Interviewer: What surface of the target, a bacterial HNH domain-containing protein, does this nanobody cover?

The target sequence: MSGTCELCGRERELTFHHLIPRTTHRNKWFKKNFTRDELNRGLDLCRDCHSAIHTFIPNEKHLGRDFNTREKLLEHPELARFVEWVAHRGGKQRYRMRGGAPRR

The starting nanobody: EVQLVESGGGLVQPGRSLTLSCAASGFTVSDYPMGWYRQAPGKQRELVAAIFDDFIFYADSVKGRFTISRDNAKNSIYLQMNSLRPEDTALYYCAATDWDGNDLKIYWGQGTQVTVSS

Predicted starting complex, target first:
Amino acid sequence: MSGTCELCGRERELTFHHLIPRTTHRNKWFKKNFTRDELNRGLDLCRDCHSAIHTFIPNEKHLGRDFNTREKLLEHPELARFVEWVAHRGGKQRYRMRGGAPRR
Amino acid sequence: EVQLVESGGGLVQPGRSLTLSCAASGFTVSDYPMGWYRQAPGKQRELVAAIFDDFIFYADSVKGRFTISRDNAKNSIYLQMNSLRPEDTALYYCAATDWDGNDLKIYWGQGTQVTVSS
Repeated sequence: MSGTCELCGRERELTFHHLIPRTTHRNKWFKKNFTRDELNRGLDLCRDCHSAIHTFIPNEKHLGRDFNTREKLLEHPELARFVEWVAHRGGKQRYRMRGGAPRR
Repeated sequence: EVQLVESGGGLVQPGRSLTLSCAASGFTVSDYPMGWYRQAPGKQRELVAAIFDDFIFYADSVKGRFTISRDNAKNSIYLQMNSLRPEDTALYYCAATDWDGNDLKIYWGQGTQVTVSS
């Protein structure tokens, strides 16, 4: 699906990022601290922004615990710097691997 | 099939240099965000360097000493490590980030050991 990326604002094909990654949803701490609705919240992001989140914050428990809102993500200095860069000039139209991953 | 194969690790004395290589297959390295991570015993895995088109990131602990690069003809990325210190001792991983529907996948190599000691 194409649309507006909720981090960089570009019009791109979007992927869904769970603010609390799905791999953590069966973990006792996450189940105790978040409702089902909170666990299912996310952002529609371009591939570049989605990939950048996991590049800078590769530990999914840390991501889900400490960066579980759009605002908290943008408090990460290097992710914020990347989002600014990609919004203005970087990361142009490189995403032609559409046959590699299913769309949903 | 996506594969990442690291090489170039070893035992070196402080102050020396190493070059790590990561050969990729199953995808084109210029189409994906790629990075080098490291994990020392008892520590969390940390990002060392990343490359996204012409956006390059270095961790503060390696700035000025390490250089990430990409060779599209060999479908590979490299990490040039100069002025190595004992605290650079770690297992070094190459990684590529992609997505499969609703979840992102990070593809990891097996790692190559770098040991810096007298």

Designer: A largely helical patch, where aromatic and small polar side chains lie among charged ones. All structures and binding effects here are computed predictions, not experimental measurements.

Interviewer: The first trial puts arginine in place of Phe57, in the binder's CDR2 loop. What happens?

Designer: It ranks about the same. Arginine trades packing against target Phe56 for a salt bridge to Glu78, but approaches the target's like-charged Arg81. Gains and losses may cancel, and the starting design remains the current lead.

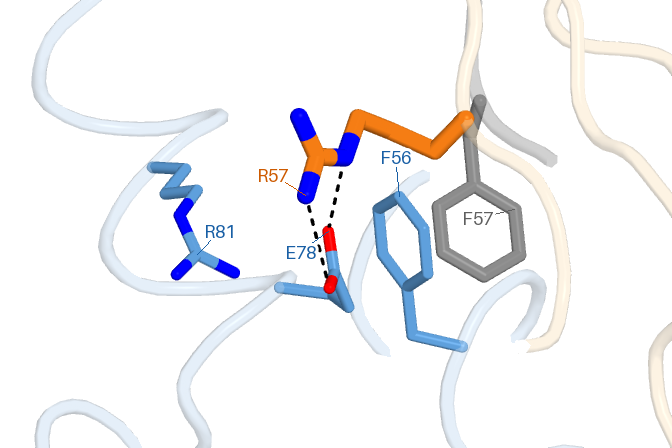
Arginine (orange) in place of Phe57 (gray), with target Phe56, Glu78 and Arg81 in blue. Throughout, dashed lines are the polar contacts of just the one model drawn; some don't hold up in repeat predictions, and the text doesn't count them.

Interviewer: What about glycine in place of Ser30 in CDR1, with leucine in place of Asp53 in CDR2?

Designer: The pair is predicted to be tolerated, without gain. The binder shifts and loses Asp53's salt bridge to target Arg94, along with Ser30's faint contact there, so that bridge seems dispensable.

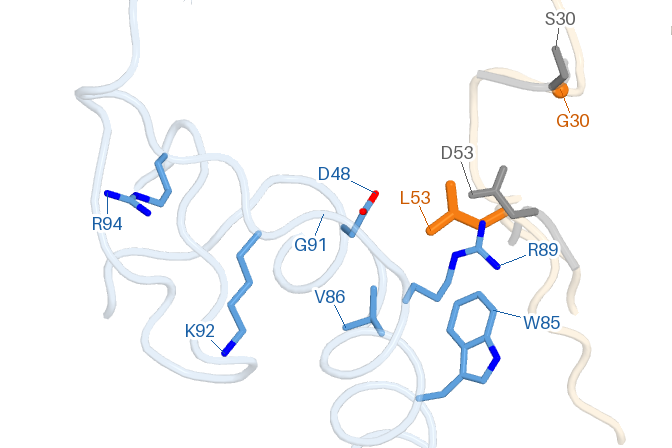
Leucine in place of Asp53 and glycine in place of Ser30, with target Asp48, Trp85, Arg89 and Arg94.

Interviewer: And tyrosine in place of Asn102, in CDR3?

Designer: The ranking hardly moves. Either side chain only grazes target Phe16 and Arg22, so the ring apparently finds little to pack against.

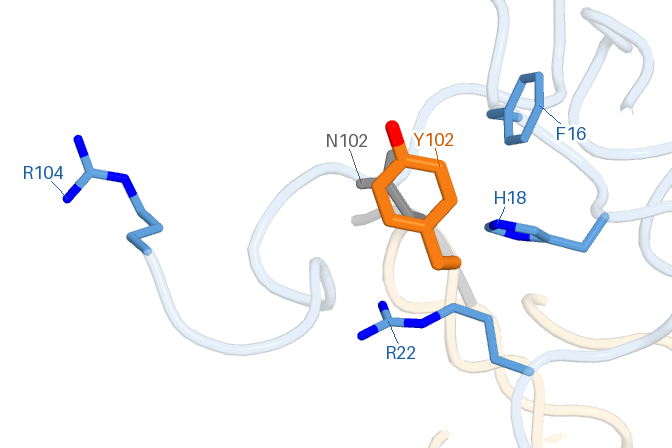
Tyrosine in place of Asn102, with target Phe16, His18 and Arg22.

Interviewer: Also in CDR3, asparagine in place of Thr97 with tyrosine in place of Leu104?

Designer: Predicted binding is essentially unchanged. Asparagine hydrogen-bonds to target Thr55 and the Ser51 backbone, while tyrosine rests on target His54 as leucine does. Binder Pro33 loses its contact with Ser51, perhaps offsetting the new bonds.

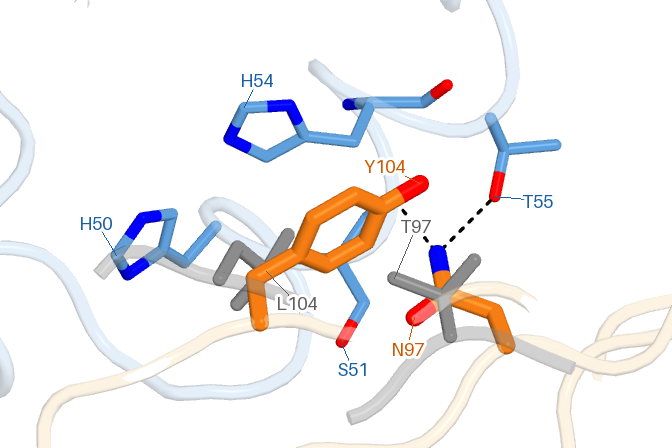
Asparagine in place of Thr97 and tyrosine in place of Leu104, with target Ser51, His54 and Thr55.

Interviewer: How does threonine in place of Pro33, in CDR1, fare with tryptophan in place of Phe55, in CDR2?

Designer: About level with the current lead. Threonine turns packing on target Ser51 into a hydrogen bond, and tryptophan keeps contact with target Phe82 and Trp85. The binder also shifts, bringing its Asp53 and Asp54 near target Asp48, where repulsion may cancel any benefit.

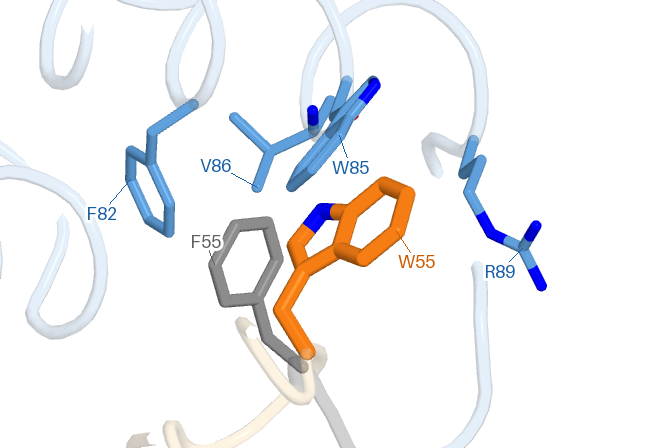
Tryptophan in place of Phe55, with the old binder overlaid on the new pose and target Phe82, Trp85 and Val86.

Interviewer: Next, glycine in place of Phe52, in CDR2, with valine in place of Thr97?

Designer: That ranks far lower. In the current lead, Phe52 lies against target Ala52, Thr55 and Phe82, and Thr97 against target Ser51. The variant cannot be placed reliably. Losing the ring is a plausible cause, but this trial cannot separate the mutations.

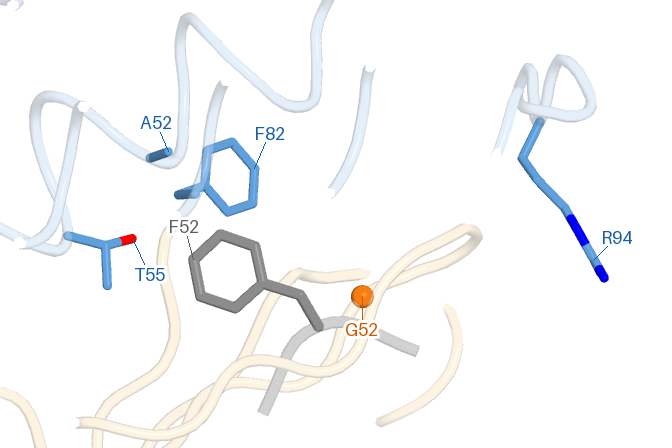
Glycine in place of Phe52, with target Ala52, Thr55 and Phe82.

Interviewer: Methionine in place of Gly101, in CDR3?

Designer: It is predicted to be neutral. Glycine skims target Thr15, and methionine adds only glancing contact with neighboring Leu14 and Phe16. Binder Asp98 loses its salt bridge to target Arg47 at no evident cost.

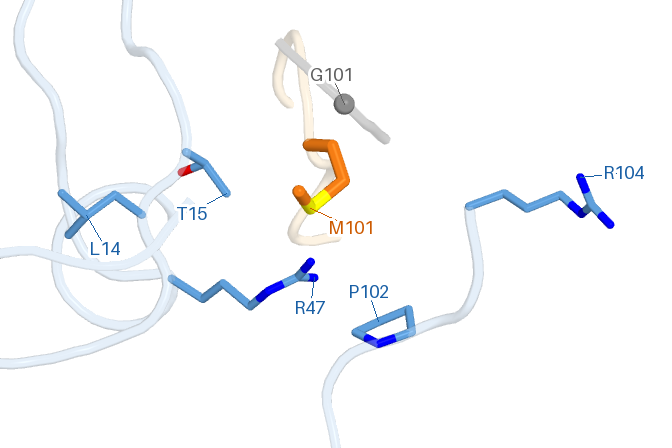
Methionine in place of Gly101, with target Leu14, Thr15 and Arg47.

Interviewer: What does tyrosine in place of Asp31 do in CDR1?

Designer: It leaves the ranking much the same. A faint contact with target Arg94 gives way to packing against Arg96, which seems to add little.

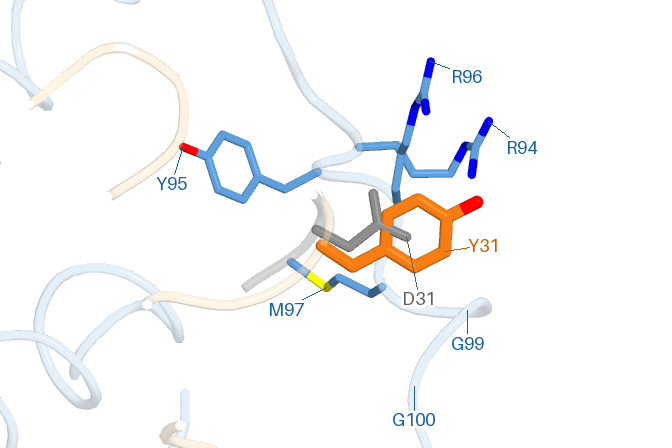
Tyrosine in place of Asp31, with target Arg94 and Arg96.

Interviewer: And glutamine in place of Asp98, in CDR3?

Designer: This is predicted to strengthen binding and becomes the current lead. The salt bridge to target Arg47 disappears, and glutamine finds no lasting partner. However, the binder shifts, and its Trp99 gains a hydrogen bond to target Ser51, so the benefit may be indirect.

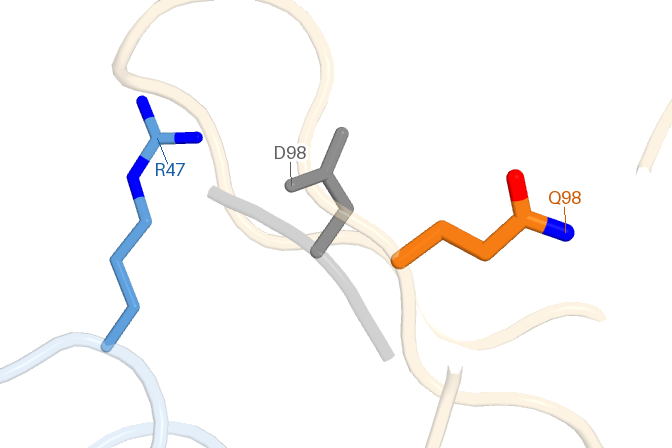
Glutamine in place of Asp98, with target Arg47.

Interviewer: On that background, arginine in place of Thr97?

Designer: It ranks lower. Arginine keeps the hydrogen bond threonine now makes to target Thr55 and reaches His54. But the binder's framework Tyr37 loses its bond to the Thr55 backbone, and binder Leu104 and Ile106 lose some packing. The long side chain probably crowds its neighbors.

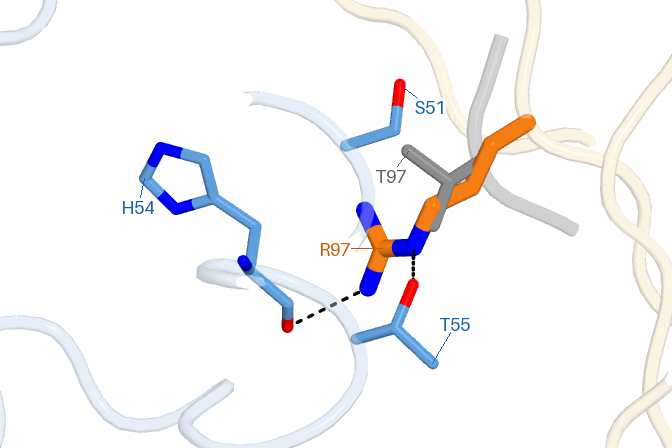
Arginine in place of Thr97, with target Ser51, His54 and Thr55.

Interviewer: What about aspartate in place of Phe55, with glutamine in place of Gly101?

Designer: Together they are predicted to weaken binding greatly. Phe55 covers target Arg81, Phe82 and Trp85, whereas aspartate retains only Trp85. A charge probably suits that aromatic patch poorly, though Gly101's backbone hydrogen bond to target Arg47 also disappears and may contribute.

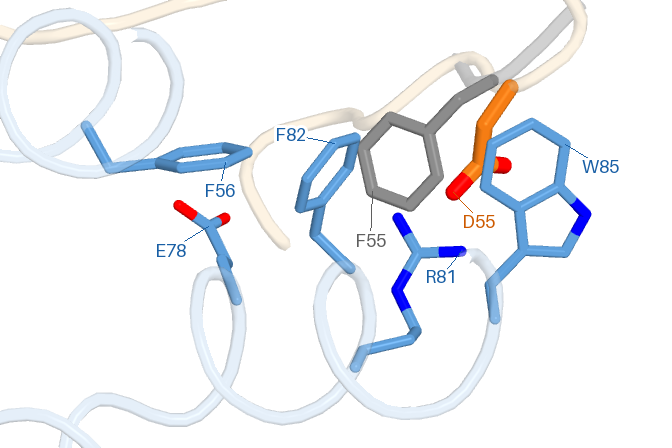
Aspartate in place of Phe55, with target Arg81, Phe82 and Trp85.

Interviewer: Threonine in place of Phe52, on its own?

Designer: That is predicted to be severely damaging. The ring's contact with target Phe82 vanishes, threonine makes no stable replacement, and the binder moves. This suggests a large hydrophobic side chain here helps seat the nanobody.

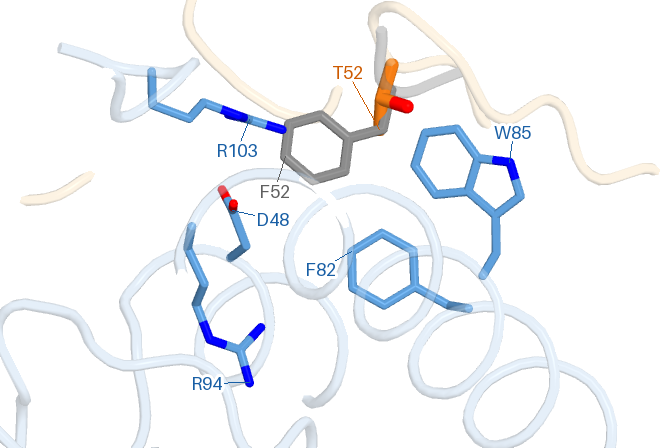
Threonine in place of Phe52, with target Asp48, Phe82 and Trp85.

Interviewer: In CDR3, threonine in place of Trp99 with alanine in place of Leu104?

Designer: The pair ranks higher, and both join the current lead. Threonine gives up target Thr15 and Arg47 but keeps His50 and the Ser51 hydrogen bond, while alanine touches only target His54. Binder Pro33, Phe52 and Asp54 gain packing, so a slimmer CDR3 may let the other loops settle closer. Neither mutation can be credited alone.

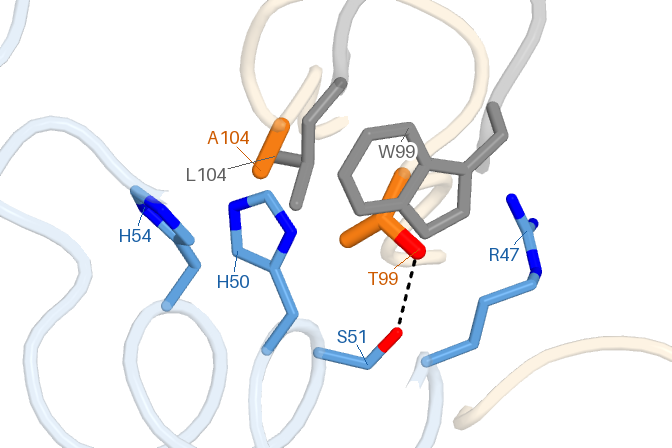
Threonine in place of Trp99 and alanine in place of Leu104, with the old binder overlaid on the new pose and target His50, Ser51 and His54.

Interviewer: Then alanine in place of Thr97, with tryptophan in place of Thr99?

Designer: They are predicted to diminish binding. Alanine bonds to target Ser51 through its backbone but loses the hydrogen bond to Thr55. Tryptophan regains target Thr15 and Arg47 without bonding to Ser51. Either the lost hydroxyls or the added bulk could be responsible.

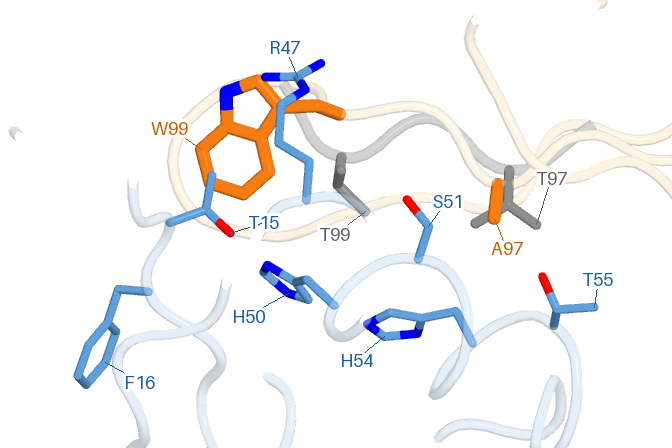
Alanine in place of Thr97 and tryptophan in place of Thr99, with target Thr15, Arg47, Ser51 and Thr55.

Interviewer: Glycine in place of Asp100, in the same loop?

Designer: The ranking holds steady. A salt bridge to target Arg47 goes, as does binder Thr99's hydrogen bond to target Ser51. The contacts don't explain why this costs so little.

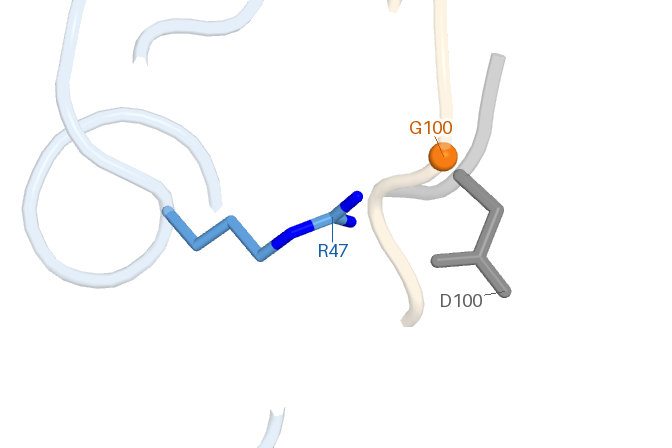
Glycine in place of Asp100, with target Arg47.

Interviewer: How about isoleucine in place of Pro33?

Designer: It is predicted to boost binding and is carried forward. Proline touches only target Ser51, while isoleucine also reaches Ala52, Thr55 and Phe82. Binder Phe52 moves onto target Asp48 and Trp85. The branched hydrophobic side chain appears to fill space between the target's helices.

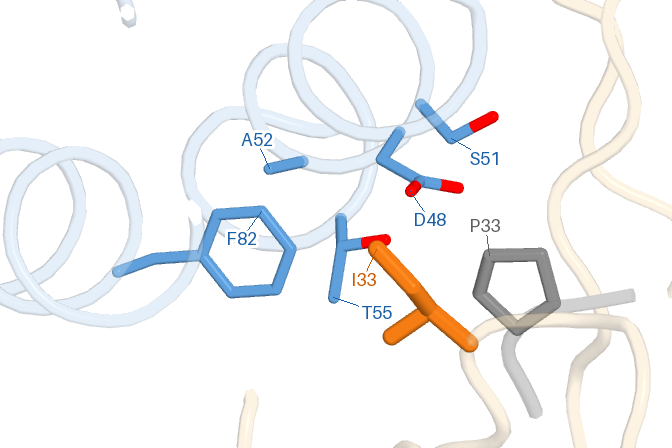
Isoleucine in place of Pro33, with target Ser51, Ala52, Thr55 and Phe82.

Interviewer: Serine in place of Ile56, in CDR2?

Designer: It ranks alongside the current lead. Both residues hydrogen-bond to target Arg81 through their backbone, which probably makes the side chain unimportant.

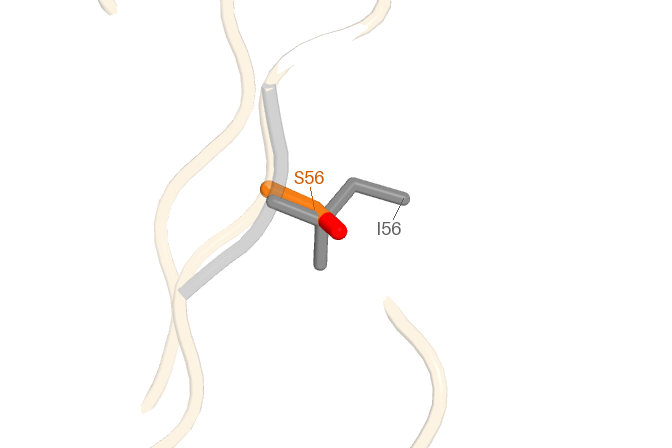
Serine in place of Ile56, with no target residue near enough to draw.

Interviewer: And serine in place of Thr99?

Designer: The mutation is predicted to be tolerated, with no advantage. Serine keeps the contact with target His50 and the hydrogen bond to Ser51, trading Thr15 packing for a bond to the target's Arg47 backbone. Either small hydroxyl side chain seems to serve.

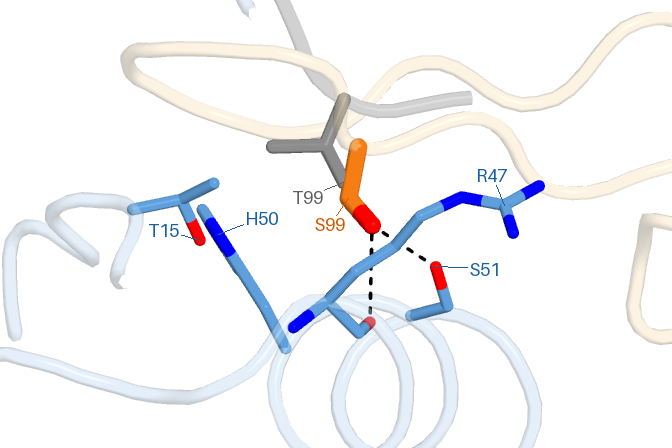
Serine in place of Thr99, with target Thr15, Arg47, His50 and Ser51.

Interviewer: Which design ranks highest overall?

Designer: The one carrying Ile33, Gln98, Thr99 and Ala104. It ranks far above the start, and its interface is confidently predicted.

Its sequence: EVQLVESGGGLVQPGRSLTLSCAASGFTVSDYIMGWYRQAPGKQRELVAAIFDDFIFYADSVKGRFTISRDNAKNSIYLQMNSLRPEDTALYYCAATQTDGNDAKIYWGQGTQVTVSS

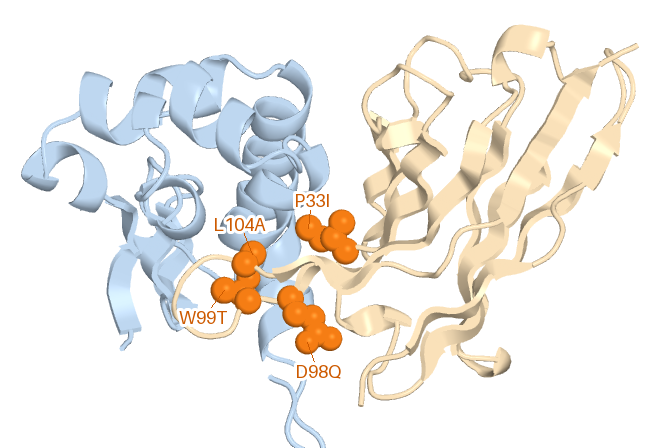
The final complex, with the target pale blue, the binder pale orange and side chains that differ from the start as orange spheres.

Interviewer: So what does this target want from a binder?

Designer: The predictions favor hydrophobic cover around target Phe82 and Trp85, from isoleucine at binder position 33 and aromatic rings at 52 and 55. Around target Ser51 and Thr55, they favor compact hydrogen-bonding side chains at 97 and 99, alongside alanine at 104 and neutral glutamine at 98. Binder Tyr37, Leu47 and Ile106 complete the interface, though none is varied here.

They disfavor small replacements for Phe52, a long side chain at 97 and probably a negative charge at 55. Salt bridges to the target's arginines appear to matter less than a close fit against its helices.